The binder covers a patch of a multidrug transporter from Eubacteriales, possibly a single domain of that protein, where helices meet a loop. Aromatic and other nonpolar side chains lie here among charged ones. The binder is a 72-residue helical miniprotein.

Target sequence: MDWSKADWKLFCACIGEWQETYIKRLNEQYIEILSGDGLASDKFWKLNQRIQEDKKNLGVKMSLRKPDIALTLVNLLNENVISLDDLNGFSKELQENVKQLKTRLVERE

Starting binder: SLSLKEKIKSLVTGVEEYLKENNIPHAGFRYSYFDDLEQATTEDEVYEIKQSIIDFLEGLNDAGIDLSEFLQ

A model of the two together, with the target as the first chain:
């Protein structure tokens, strides 16, 4: 199901700032990795592993599609980049789908 | 095709430069699509990537970021 033009418009207007917020937090964690105790080589490879993991997160990846709005919002909620209050501008249908999808993903854990 | 992939790469590069010049967040806009294009093995996959780019540009354009030069 494609979401409304209004939902897509709002998502596109917001997603850039949300991703920058998340990446800024990741950068702080990367600095922590590099500043800690231990061998320089251990820090280097820990950082490399962490970046390879993080670049798969939808809070970082920009290649987003309209059918994936709900999943993307769930991921941003799970990473604490956004809160449920940030969803208030979206259609009620999208908000409910996000809540249901978030519940299903938690139950599979 | 390779020609289509190269055209899409040029498009996303131009869009990213435009967004950067206008201080609009672009969270790795170019790099994510380049990665998708590198992994695409069928013409259908390449067209789907192109459509996702167009959809995103249209969304930004509707939100008030004038990208009409990239949407022709």
């Amino acid at each position: 199901m494609d979401w409304s033009k209004a939902d897509w418009k709002l998502f596109c207007a917001c997603i850039g700032e949300w991703q920058e917020t998340y990446i800024k937090r990741l950068n702080e964690q990367y600095i922590e990795i590099l500043s800690g105790d231990g061998l320089a080589s251990d820090k280097f490879w820990k950082l490399n592993q962490r970046i390879q993991e993080d670049k798969k997160n939808l809070g970082v990846k920009m290649s987003l599609r309209k059918p994936d709005i709900a999943l993307t919002l769930v991921n941003l909620l799970n990473e604490n980049v956004i809160s449920l209050d940030d969803l208030n501008g979206f259609s009620k249908e999208l908000q409910e789908n996000v809540k249901q999808l978030k519940t299903r993903l938690v139950e599979r854990e | 095709s390779l020609s289509l992939k190269e055209k899409i790469k040029s498009l996303v590069t131009g869009v990213e430069e435009y967004l950067k010049e206008n201080n609009i967040p672009h969270a790795g806009f170019r790099y994510s699509y380049f990665d998708d294009l590198e992994q695409a093995t069928t013409e259908d996959e390449v067209y789907e990537i192109k459509q996702s780019i167009i959809d995103f540009l249209e969304g930004l354009n509707d939100a008030g970021i004038d990208l009409s030069e990239f949407l022709q």

Every structure and change in binding described here comes from computer prediction, with no laboratory measurement. Each trial makes mutations in the best binder so far, called the parent sequence. Because they arrive in groups, no single mutation can be assigned the result.

## Trial 1: Helices 2 and 3

Binder Y33 rests against target S63, D36 bonds to target K61 and S63, and I49 has no stable contact. Suppose Y33K, D36N and I49A are introduced: what happens to binding?

It probably weakens, so the parent sequence stays. K33 hydrogen-bonds to the backbone of target L64, but N36 loses its partners. Removing a negative charge and adding a positive one may suit this lysine- and arginine-bearing target loop poorly.

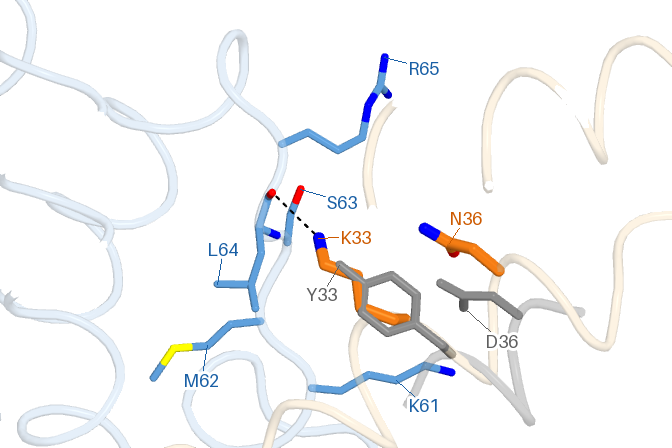
Y33K and D36N beside target K61 to R65, with old side chains gray, new ones orange and target residues blue. Only one of the repeated predictions is pictured each time, with dashes for its possible hydrogen bonds; some don't hold up in repeat predictions, and the text doesn't count them.

## Trial 2: Along helix 3

Binder F56 packs against target C12, I15 and M62, G59 grazes target W8, K9 and C12, and L60 meets target C12. How would you describe the impact of F56M, G59L and L60F?

Negative, most likely, and they are dropped. L59 and F60 find nonpolar contacts, but M56 keeps only target M62, and binder D55 loses target W8. Extra bulk nearby apparently cannot replace the ring at 56.

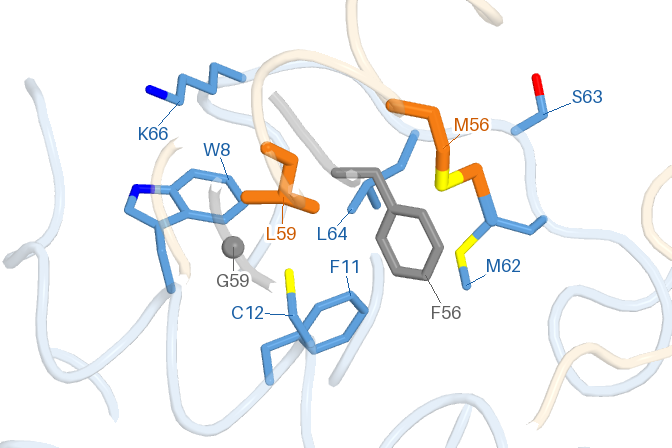
F56M and G59L with target W8, C12, M62 and neighbors.

## Trial 3: The loop and helix 3

Binder A27 touches target Q19, Q51 has no lasting partner, and G59 only skims the target. Would A27N, Q51E and G59A be a step backward?

Yes, predicted binding worsens, and the parent sequence stands. N27 hydrogen-bonds to target Q19 and A59 meets target W8 and C12, yet binder F56 loses target I15. The added atoms may disturb the existing fit.

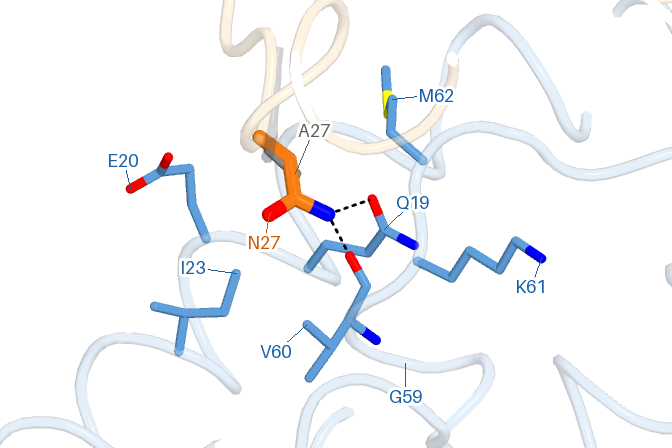
A27N near target Q19, E20 and M62.

## Trial 4: Around the start of helix 2

Binder A27 still touches target Q19, while T13 and G28 make no stable contact. What happens if T13E, A27G and G28S are introduced?

Binding likely improves, and this becomes the parent sequence. The G27 backbone hydrogen-bonds to target E20, while S28 bonds to target Q19 through backbone and to the backbone of target V60. Glycine may allow a close approach, with serine's small hydroxyl supplying an anchor. E13 stays out of contact.

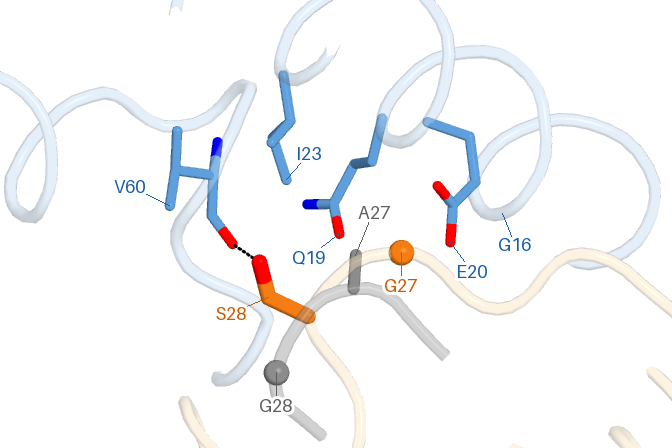
A27G and G28S facing target Q19, E20 and V60.

## Trial 5: Positions 32, 48 and 56

Binder S32 touches target K61 and bonds to the backbone of target M62, E48 brushes target R65, and F56 covers target C12, I15 and M62. What is the impact of S32I, E48W and F56L?

Most likely negative, so none is kept. I32 shifts to target L64, L56 shifts to target W8 and L64, and W48 finds no partner. Isoleucine cannot make serine's side-chain hydrogen bond, and leucine probably fills the phenylalanine site less well.

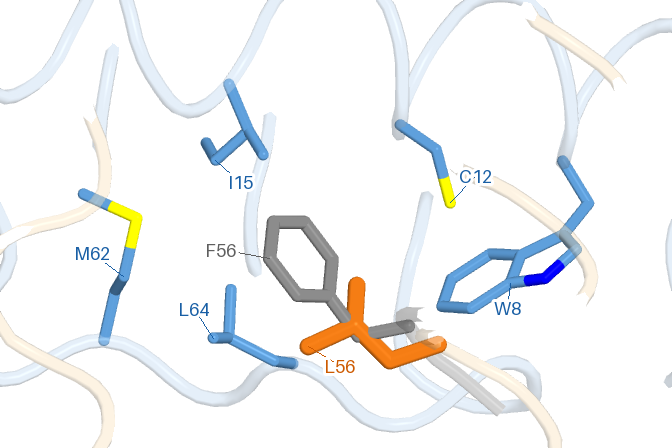
F56L among target W8, C12, I15, M62 and L64.

## Trial 6: Positions 28, 56 and 63

Binder S28 bonds to target Q19 and V60, F56 occupies its nonpolar site, and A63 touches target K9. Would S28D, F56Y and A63V set the binder back?

Yes, predicted binding worsens sharply, and they are discarded. D28 moves to target K61 and M62, Y56 retains only target C12, and binder D36 loses its salt bridge to target K61. V63 adds target A13. A charge at 28 and a hydroxyl at 56 may be hard to bury.

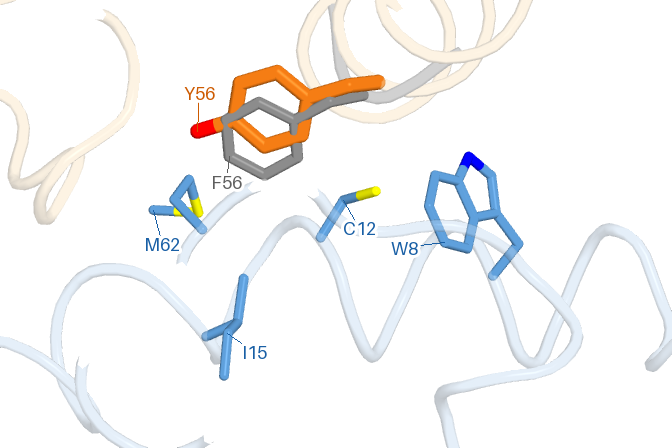
F56Y beside target W8, C12, I15 and M62.

## Trial 7: Positions 29, 55 and 63

Binder F29 lies against target M62, and A63 against target K9. D55 has a backbone hydrogen bond and packing with target W8, plus a salt bridge to target R65. Suppose F29Y, D55N and A63V are made: what follows?

Binding probably weakens greatly, leaving the parent sequence in place. Y29 moves to target L64, V63 again adds target A13, and neutral N55 keeps only the backbone bond. The lost charge and a looser hold on target M62 could both contribute.

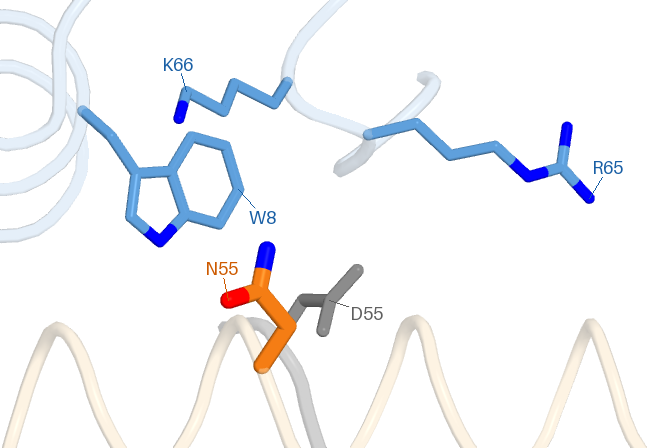
D55N with target W8, R65 and K66.

## Trial 8: Positions 29, 55 and 60

Binder F29 meets target M62, D55 engages target W8 and R65, and L60 packs against target C12. How would you describe the effect of F29W, D55G and L60I?

Strongly negative, most likely, so they are set aside. W29 moves to target L64, G55 keeps just the backbone bond, and I60 hardly reaches target C12. Binder S32 and Y33 also lose packing with target M62, suggesting that a larger ring at 29 displaces this region.

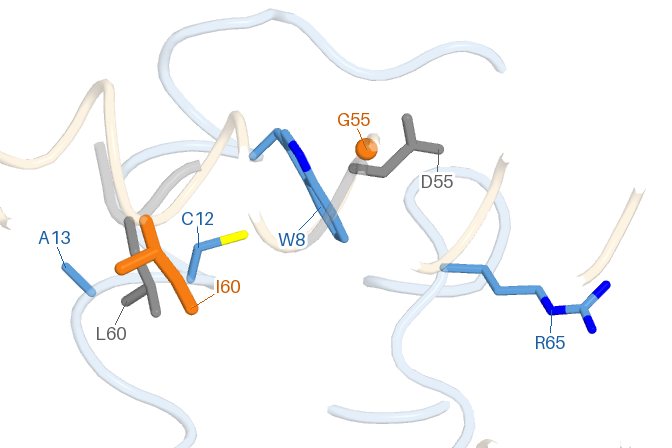
D55G and L60I near target W8, C12, A13 and R65.

## Trial 9: Helix 1 and the loop

Binder E16 and N23 have no stable partners, and H26 only brushes target G16, Q19, E20 and M62. Would E16D, N23K and H26I be a step backward?

No, the prediction is a step forward, giving a new parent sequence. D16 and K23 stay out of contact, while I26 packs against target M62, plausibly a better match for methionine than polar histidine. Binder S28 also gains target M62 but gives up target Q19, and binder F29 loosens from target M62.

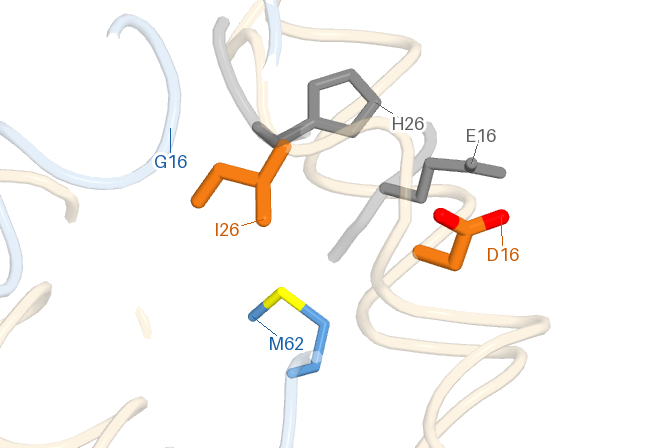
H26I and E16D with target G16 and M62.

## Trial 10: Helices 1 and 3

Binder I8 and D44 make no lasting contact, and S52 skims target M62, S63 and L64. What happens with I8T, D44E and S52V?

Binding is expected to improve, and all are carried into the parent sequence. V52 packs against target S63 and R65, and binder F56 gains target W8. Valine may fill a small gap beside the target loop. T8 and E44 have no stable contacts to explain any contribution.

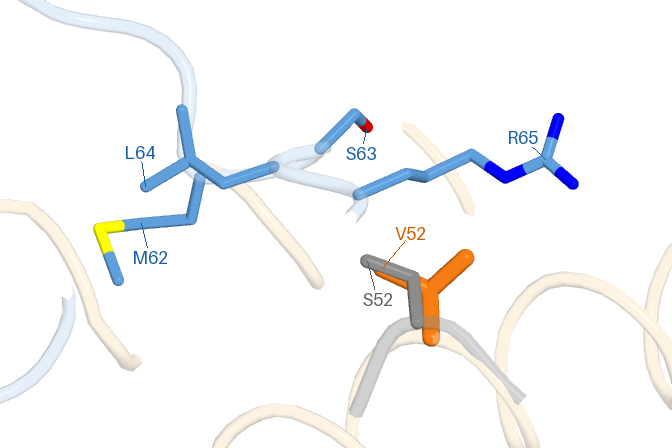
S52V against target M62, S63, L64 and R65.

## Trial 11: Positions 28, 55 and 63

Binder S28 bonds to the backbone of target V60 and touches target M62, D55 has its backbone bond to target W8, and A63 grazes target K9 and A13. What is the impact of S28V, D55F and A63M?

Severely negative, most likely, and they are dropped. The model cannot place the binder reliably, so new contacts are unknown. Losing the hydroxyl at 28 and crowding the interface are possible causes.

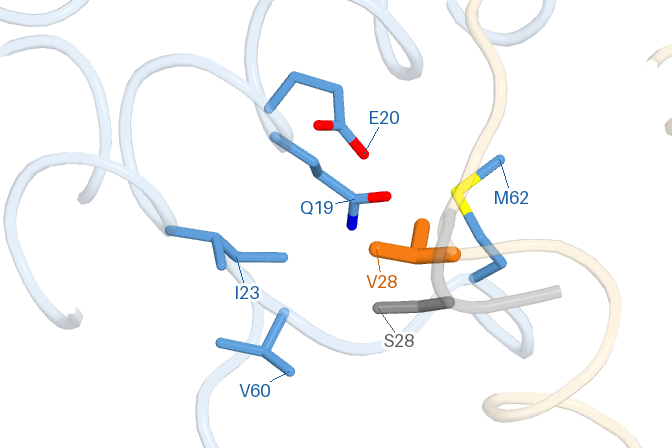
S28V near target Q19, V60 and M62.

## Trial 12: Positions 27, 35 and 62

Binder G27 brushes target E20, D35 forms a salt bridge with target K55, and D62 rests on target K9. Would G27R, D35W and D62Y be a setback?

Yes, a large one is predicted, and the parent sequence holds. No trustworthy bound arrangement emerges. The mutations remove acids facing target lysines and add bulk at every site, either of which might be responsible.

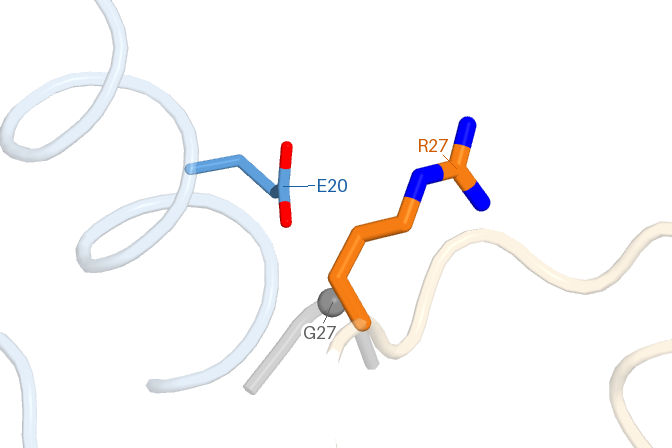
G27R beside target E20.

## Trial 13: Positions 33, 35 and 52

Binder Y33 packs against target M62 and bonds to its backbone, D35 pairs with target K55, and V52 meets target S63 and R65. Suppose Y33F, D35W and V52I are introduced: how does binding respond?

It probably weakens substantially, so none is retained. F33 moves to target L64, W35 meets target K61, and I52 keeps only target R65. Binder I26 and S28 lose target M62. Without the tyrosine hydroxyl and the salt bridge, the binder may slip along the target loop.

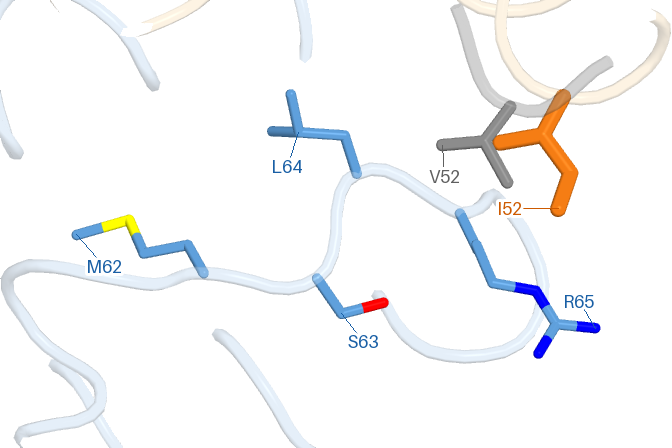
V52I alongside target M62 to R65.

## Trial 14: Positions 29, 60 and 62

Binder F29 now only grazes target M62, while L60 touches target C12 and D62 touches target K9. How would you describe the impact of F29Y, L60F and D62N?

Very negative, most likely, and the parent sequence is unchanged. The binder's placement is too uncertain to read contacts. Larger side chains at 29 and 60 may fit poorly, and N62 gives up a charge near a target lysine.

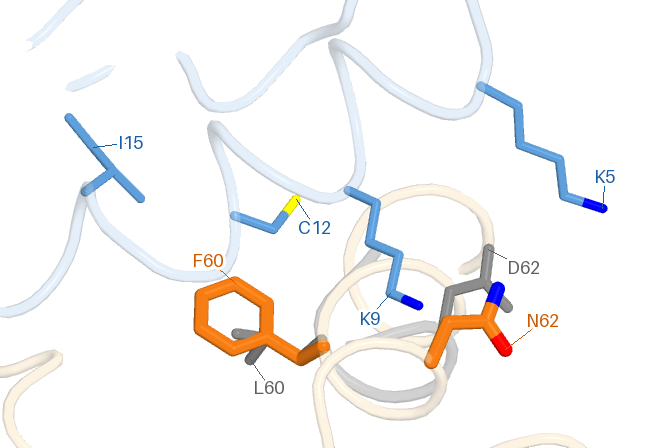
D62N and L60F near target K5, K9, C12 and I15.

## Trial 15: Positions 8, 27 and 28

Binder T8 has no stable partner, G27 skims target E20, and S28 holds target V60 and M62. Would T8V, G27A and S28G be a step backward?

Yes, modelled binding worsens, and they are not kept. V8 stays out of contact, A27 touches target Q19 and E20, and G28 scarcely reaches target M62. Undoing the earlier mutations at 27 and 28 removes the hydrogen bond to target V60, a plausible cause.

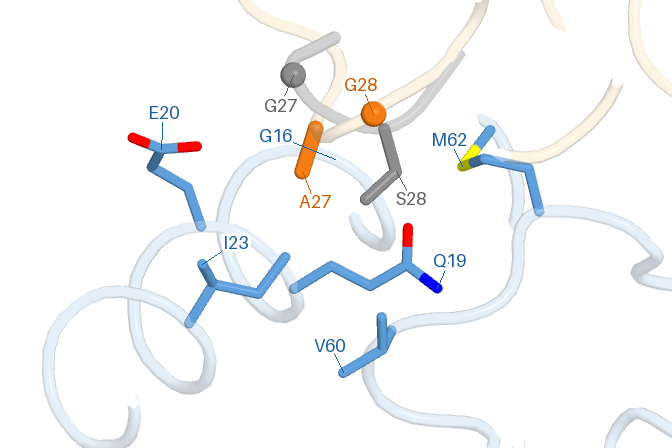
G27A and S28G with target Q19, E20, V60 and M62.

## Trial 16: Positions 28, 52 and 61

Binder S28 holds target V60 and M62, V52 packs against target S63 and R65, and N61 has no lasting contact. What happens with S28A, V52A and N61H?

Binding probably weakens, so the parent sequence stays. A28 merely brushes target Q19, A52 keeps only target R65, and H61 finds no partner. Binder S32 and Y33 drift toward target L64, suggesting that the trimmed side chains helped position the binder.

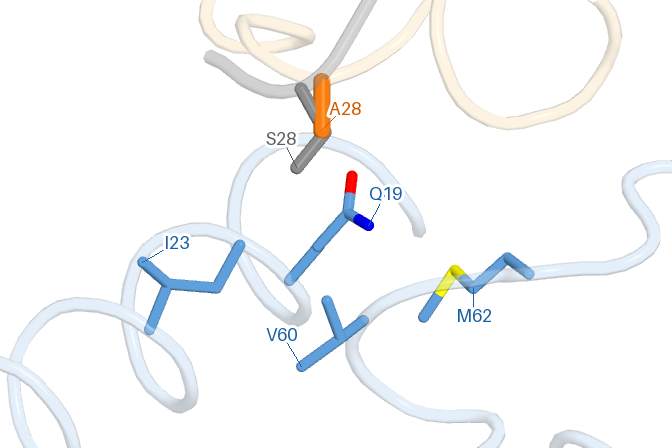
S28A near target Q19, I23, V60 and M62.

## What the target wants

The best design comes from trial 10 and carries the mutations of trials 4, 9 and 10. It is predicted to bind far better than the starting binder, with a confidently modelled interface.

Final binder: SLSLKEKTKSLVEGVDEYLKENKIPIGSFRYSYFDDLEQATTEEEVYEIKQVIIDFLEGLNDAGIDLSEFLQ

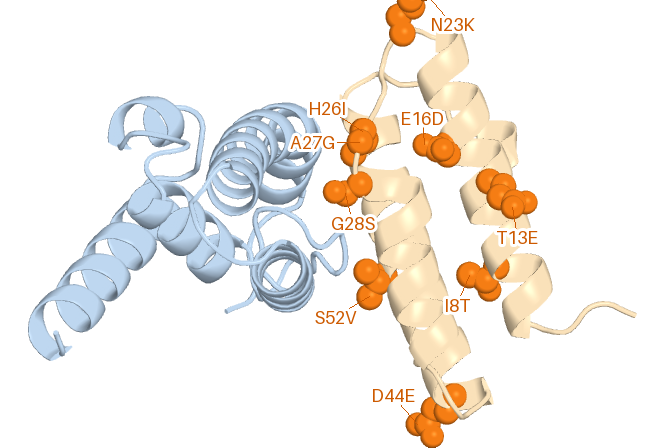
The final complex, with the target pale blue, the binder pale orange and side chains that differ from the start as orange spheres.

The predictions favor a binder that surrounds target M62. Binder I26 supplies nonpolar packing there, S32 and Y33 hydrogen-bond to its backbone, and S28 bonds to the backbone of target V60. Small polar serine suits 28, with glycine beside it at 27.

On helix 3, they favor phenylalanine at 56 against target W8, C12, I15 and M62, leucine at 60 against target C12, and valine at 52 against target S63 and R65. Acids complete the interface: binder D35 pairs with target K55, D36 pairs with target K61, and D62 lies against target K9. Aspartate is also favored at 55, although its final bond to target W8 uses the backbone.

The predictions argue against removing these acids or hydroxyls, replacing binder F56, or enlarging binder positions 27, 29, 59 and 63, though each warning rests on grouped mutations. New contacts alone promise little, and designs that trade target M62 for target L64 repeatedly have weaker predicted binding.